# Minibinder mutations against a PA2169 family protein

The target was a PA2169 family four-helix-bundle protein from a Hyphomonadaceae bacterium.

Target sequence: MQASRDDIEALNDITKILIDGSALYQKAGELADDANASTAIADVTSERRALCSEFQNQVRTLGGDPADDGTVLGASHKGFMSLRSLVDNDTKTAVSEVERGEDYLRDEIKKRLEDKTLSPQVQAFLNDALSRIRSGHDRISALKRQYN

Starting minibinder: QIRLLILAIAFYEFLQEQVNVYSYLIRDRDDDDDDDDDDRDFRGSQLDYLKDLANDMRDFIDKVIEKLNQ

Backbone model:
């Protein structure tokens, strides 16, 4: 099966977001001092790490070189959250920043699905990823409403 | 409180530098590119997110300064 450069690039862009998100969410879980919030964030963290591995495997299957490091954006977001938690409520900050990360991940996958240059195989893979992300995002959004 | 403010300002300057770098990379690429819109779109999305973080960081600095001036 021949994959286009667009397929591999799209998957690696999302892989970088997943690497960034995994690091952010792990830190958010450590900052949250409420057991329900910390557990929910840890579950999403685990799910996003598994998803990241699946994206990397898909890149390998297509003959590409999978992304294995994050971006300056991810490090910046994690730094911002850590600083904000020193003044604001730790759990509220953690949950809010996880939701921001989940929103970004969802939106970037949606953008790539709107790009009709991707193969049907990668489109199906991204649609499956969106379905899995929605469940975790809904849990985080419900949790955020509890702390507001 | 002073140490937190110094750290926050240093981090804000770092964020602004990243915004400048991403803005430069997007402009420089436009001059001779071969229609790779996906690369420009991702960098543009990252730039927008970095700008949002920088704005939020400025608001945080304002809050810290306000607390110092109580």

All structures and binding effects described here were predicted by a model, and none was measured in an experiment.

## S45W/D56W

In the binder's second helix, S45 hydrogen-bonded to target E108 and K111, while D56 lay against target F80 and formed a salt bridge with R100. The double tryptophan mutant was a far poorer predicted binder than the starting baseline. It could not be placed reliably on the target. Bulky rings probably suited these polar sites badly, though the blame could not be divided.

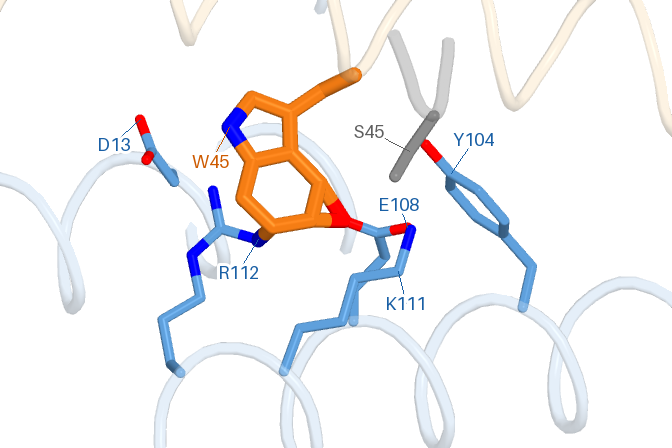
S45W near target Y104, E108 and K111, with the old side chain gray, the new one orange and target residues blue. Only one of the repeated predictions is pictured each time, with dashes for its possible hydrogen bonds; a bond that most other predictions lack is treated as absent in the text.

## F11L

F11, in the binder's first helix, rested on target S76, G79, F80 and L83. Leucine here was expected to hurt binding, and the model found no convincing complex. Glycine leaves room on a helix surface, which a flat ring may have covered better than a smaller, branched side chain.

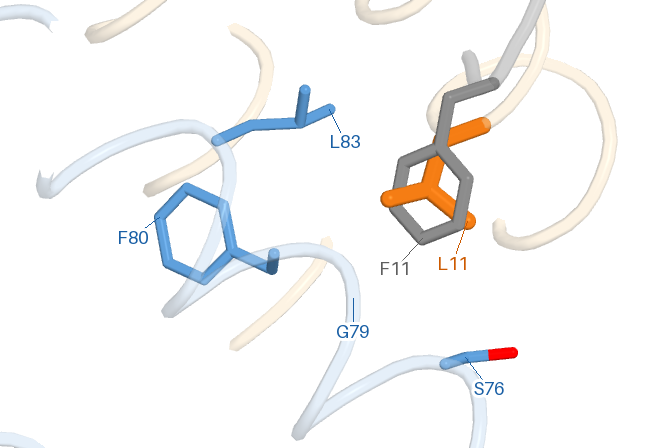
F11L with target S76, G79, F80 and L83.

## F14Y

One turn along, binder F14 only grazed target V72 and S76. Tyrosine was predicted to boost binding and joined the baseline. Its added hydroxyl hydrogen-bonded to S76, plausibly helping to seat the helix. Elsewhere, binder Y22 met target V72, binder Q46 bonded to target T71, and binder S45 traded target K111 for Y104.

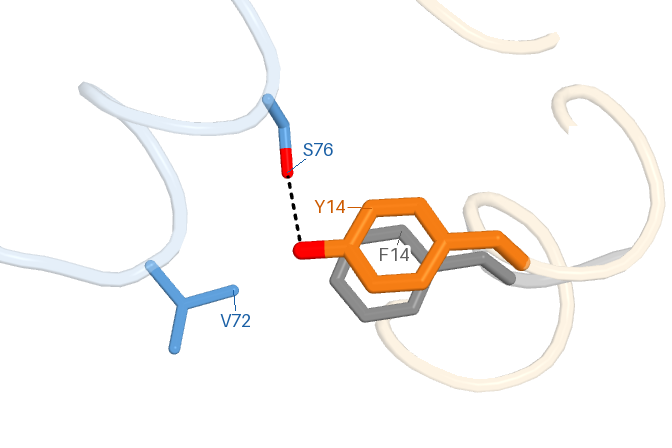
F14Y beside target V72 and S76.

## Y22L/F42W

Binder Y22 touched target V72, and binder F42, in the second helix, sat on target D13 and I17. This mutant came out far behind in the prediction, with no dependable binding mode. Tryptophan may have been too large, or leucine too short.

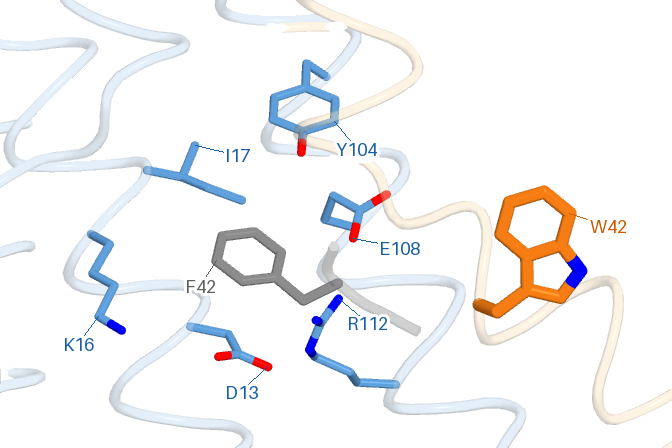
F42W, laid onto the earlier design's pose, with target D13, K16, I17 and R112.

## F42H/Y49F

Binder F42 covered target D13 and I17, while binder Y49 packed against target L73, H77, R100 and Y104 and hydrogen-bonded to H77. The pair was computed to be strongly unfavorable. H42 left its patch for target R112, and F49 kept its packing but lacked the hydrogen bond. The binder also lost its Y22 contact and its bonds to target Y104 and T71, regaining one to K111. Histidine may have been too polar to cover I17, but this mutant could not separate the mutations.

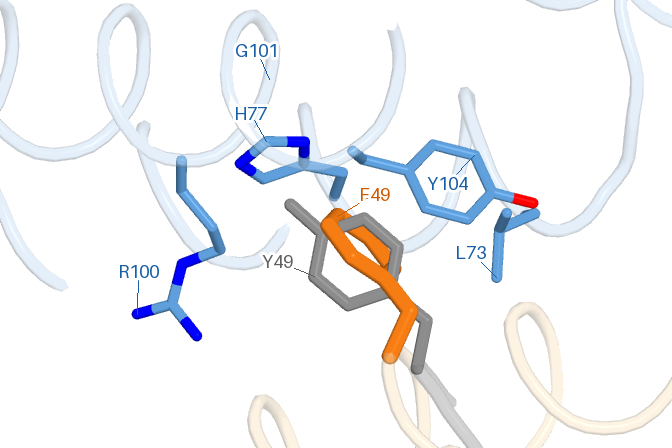
Y49F among target L73, H77, R100 and Y104.

## L4W

Near the binder's N-terminus, L4 brushed target L83, L86 and V87. The tryptophan mutant was a poorer predicted binder. W4 did pack against L86 and V87, so its own contacts did not explain the loss. Binder D36 came close to target E9, possibly adding repulsion.

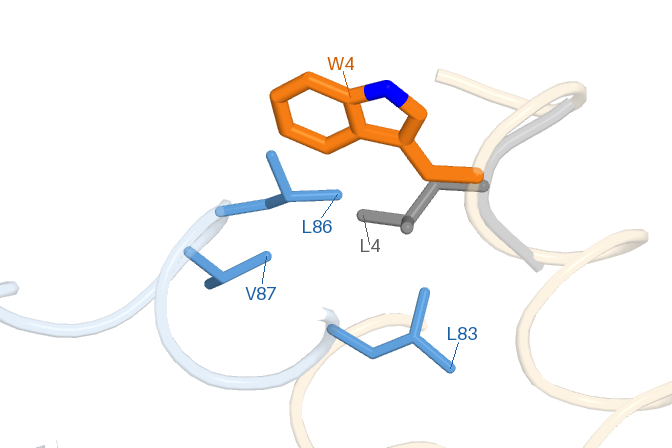
L4W next to target L83, L86 and V87.

## R40L/F60W

Binder R40 had no lasting target contact, whereas binder F60 lay on target L83, R84 and V87. Together the mutations were predicted to diminish binding sharply, leaving the pose uncertain. Crowding at position 60 seemed the likelier cause, although removing a positive charge beside the binder's long aspartate stretch could also have mattered.

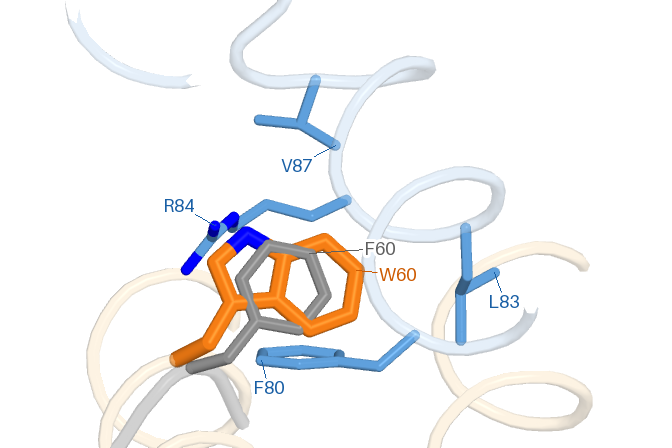
F60W with target F80, L83, R84 and V87.

## Y14N/Q46M

Binder Y14 hydrogen-bonded to target S76, and binder Q46 bonded to target T71 while touching L73. The mutant was expected to hurt binding badly, and no trustworthy complex emerged. Asparagine lacks tyrosine's ring and reach, and methionine cannot replace an amide's hydrogen bonding, so either could have been responsible.

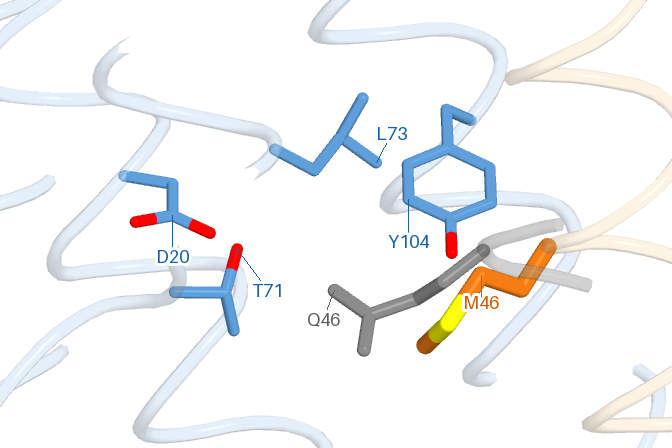
Q46M near target T71, L73 and Y104.

## L7K

L7, in the binder's first helix, leaned on target L83. Lysine left predicted binding about level, and the baseline stayed. K7 scarcely reached L83, and binder Y14 lost its bond to target S76, suggesting that neither contact was indispensable.

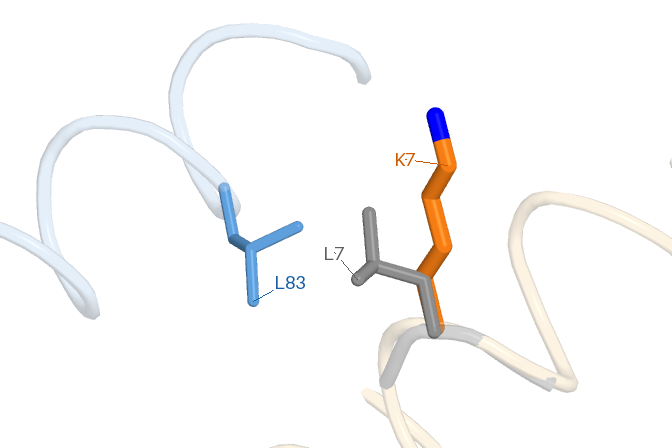
L7K beside target L83.

## D38Y/Y49F

Binder D38 had no steady partner, though in the starting design it lay near the acidic target residues D6, E9 and D115. Binder Y49 occupied the target's L73, H77, R100 and Y104 site. This mutant came out ahead in the prediction and became the baseline.

Y38 packed on target E9 and D115, and F49 retained the packing of the tyrosine. Binder S45 switched from target Y104 to K111, and binder Q46 lost its bond to target T71. A neutral ring in place of an acid plausibly suited the acidic patch, though D38Y was not tested alone. Since Y49F was tolerated here, F42H became the likelier cause of the earlier loss.

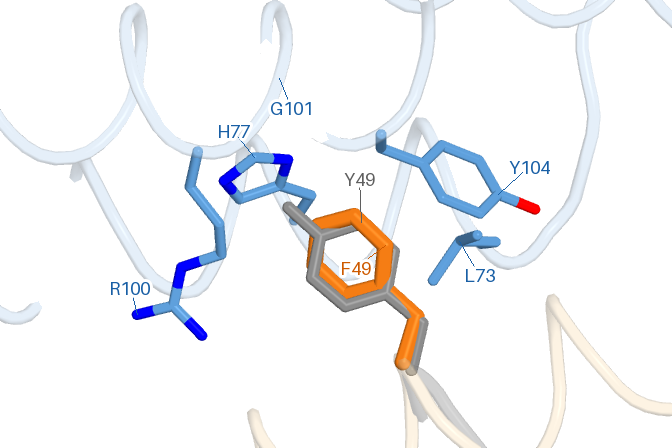
Y49F with target L73, H77, R100 and Y104.

## S23R/F60L

Binder S23 made no persistent target contact, and binder F60 rested on target L83, R84 and V87. The combination was computed to be favorable, and both mutations were carried forward.

R23 also stayed clear of the target, while L60 kept R84 and V87 but gave up L83. Binder L4 settled on target L86, binder S45 and Q46 recovered their bonds to target Y104 and T71, and binder K67 stopped packing on target V87. The smaller leucine may have let the helices seat better, but an indirect effect of R23 remained possible.

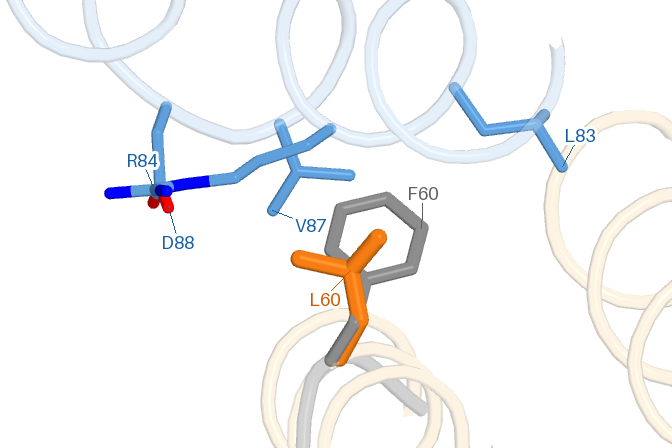
F60L near target L83, R84, V87 and D88.

## L53A

L53, midway along the binder's second helix, fitted against target S76, H77 and F80. Alanine made a much poorer predicted binder, with no well-defined position on the target. Trimming the side chain to a methyl group probably left a cavity in the middle of the interface.

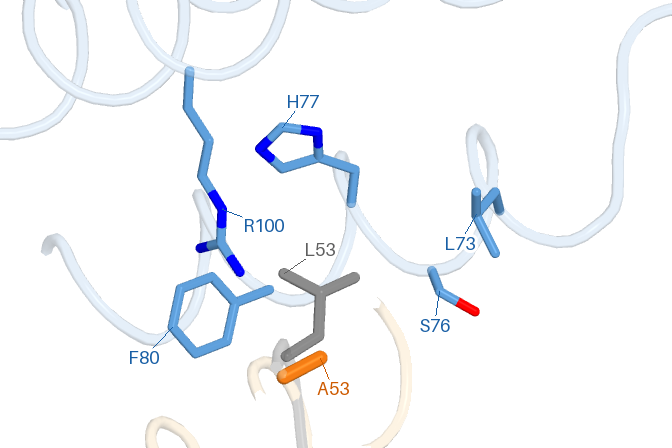
L53A among target L73, S76, H77 and F80.

## D41N/N55S

Neither D41 nor N55 of the binder touched the target consistently. Mutating them was computed to be roughly neutral, so neither change was kept. The new residues also found no partners, which probably explained the indifference. Binder S45 again swapped target Y104 for K111, and the bond to target T71 disappeared without evident cost.

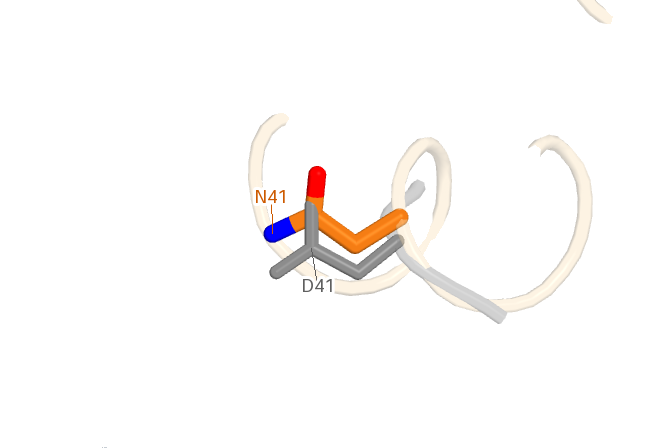
D41N, with no target residue close enough to be drawn.

## Y14E/F49W

Binder Y14 packed and hydrogen-bonded at target S76, and binder F49 sat among target L73, H77, R100 and Y104. The mutant fell far behind in the prediction and gave no credible pose. Glutamate removed a ring and added charge, while tryptophan may have overfilled a site that accepted phenylalanine and tyrosine. Neither effect was isolated.

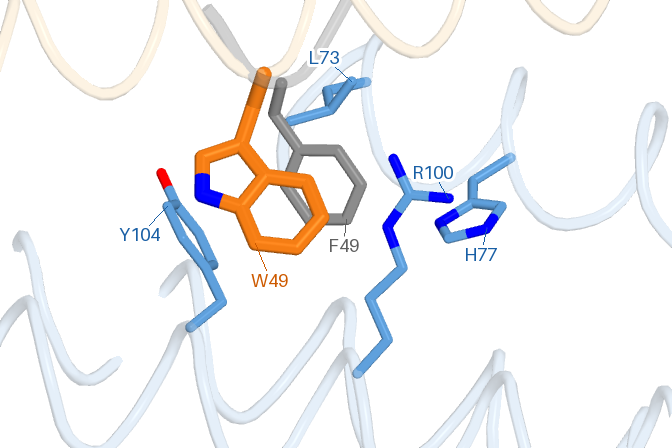
F49W with target L73, H77, R100 and Y104.

## D52N/L60F

Binder D52 made glancing contact with target R100, and binder L60 lay on target R84 and V87. These mutations were predicted to diminish binding. N52 still only skimmed R100, and F60 regained L83, but binder L50 lost target L73 and the bonds to target Y104 and T71 lapsed as the one to K111 returned. This fitted a preference for leucine at 60, though losing a negative charge near R100 may have contributed.

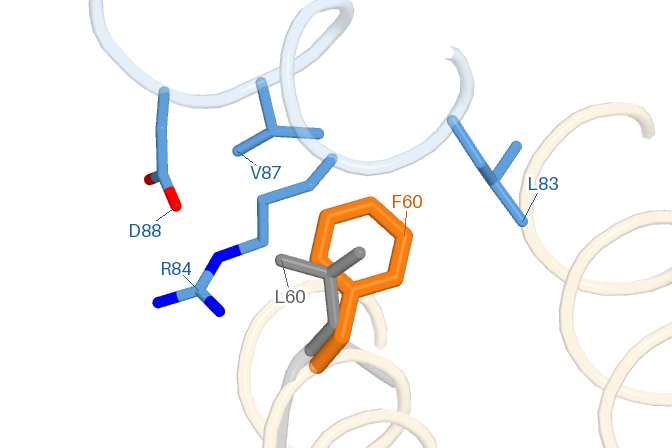
L60F beside target L83, R84, V87 and D88.

## D36E/K67F

Binder D36, in the loop, sat near the like charges of target D6 and E9, while binder K67 hydrogen-bonded to the backbone of target V87. Predicted binding hardly moved, and the baseline was retained. E36 had no steady contact and F67 just brushed V87. Relieved repulsion may have offset the lost bond, or both sites may have mattered little.

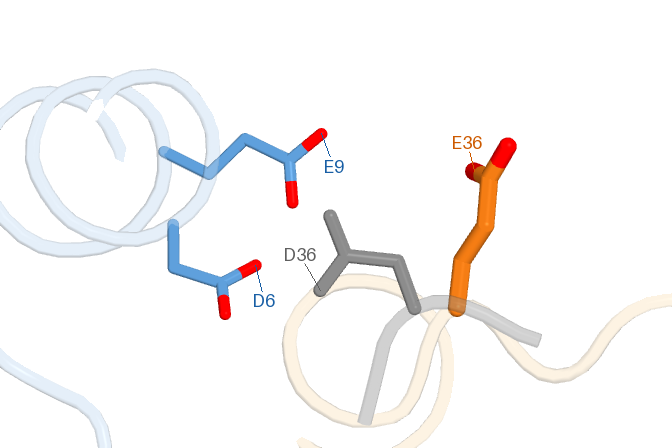
D36E near target D6 and E9.

## D37R

Binder D37, at the start of the second helix, had no regular target partner. Arginine was expected neither to help nor to hurt, and was not kept. R37 only just reached target D6, probably too loosely to benefit from the opposite charge.

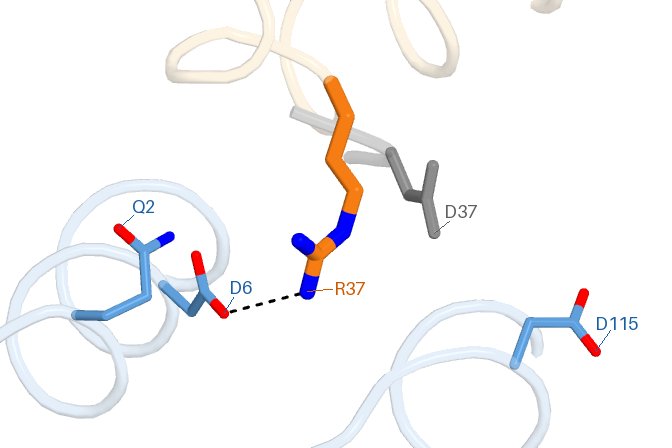
D37R with target Q2, D6 and D115.

## The final design

The best design was the baseline established by S23R/F60L, which also carried F14Y, D38Y and Y49F. It was a far better predicted binder than the start, with a confidently modelled interface. In this model, binder Y38 packed on target D6 and D115 and hydrogen-bonded to D115 and T117.

Final sequence: QIRLLILAIAFYEYLQEQVNVYRYLIRDRDDDDDDDDYDRDFRGSQLDFLKDLANDMRDLIDKVIEKLNQ

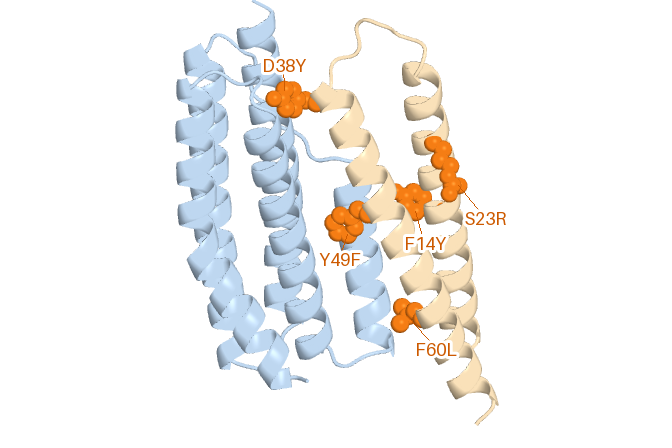
The whole final complex, with the target pale blue, the binder pale orange and side chains that differ from the start as orange spheres.

## What the target wants

The predictions favored a well-fitted hydrophobic core around target S76, H77, F80 and L83. Single mutations supported phenylalanine at binder position 11, leucine at 53 and tyrosine at 14, within reach of target S76. Binder M57 also packed there but was never varied.

Paired mutations gave less certain support for phenylalanine at binder position 42 over target I17, phenylalanine or tyrosine at 49 by target H77 and Y104, leucine at 60 by target V87, and tyrosine at 38 against the acidic patch. The favored designs also kept binder S45, Q46 and D56 for polar contacts, and binder K63 for a salt bridge to target D88. Positions 7, 36, 37, 41, 55 and 67 of the binder tolerated the changes tried.

The predictions argued against shrinking the core side chains and against adding bulk at the interface: every mutant that introduced tryptophan was a poorer predicted binder.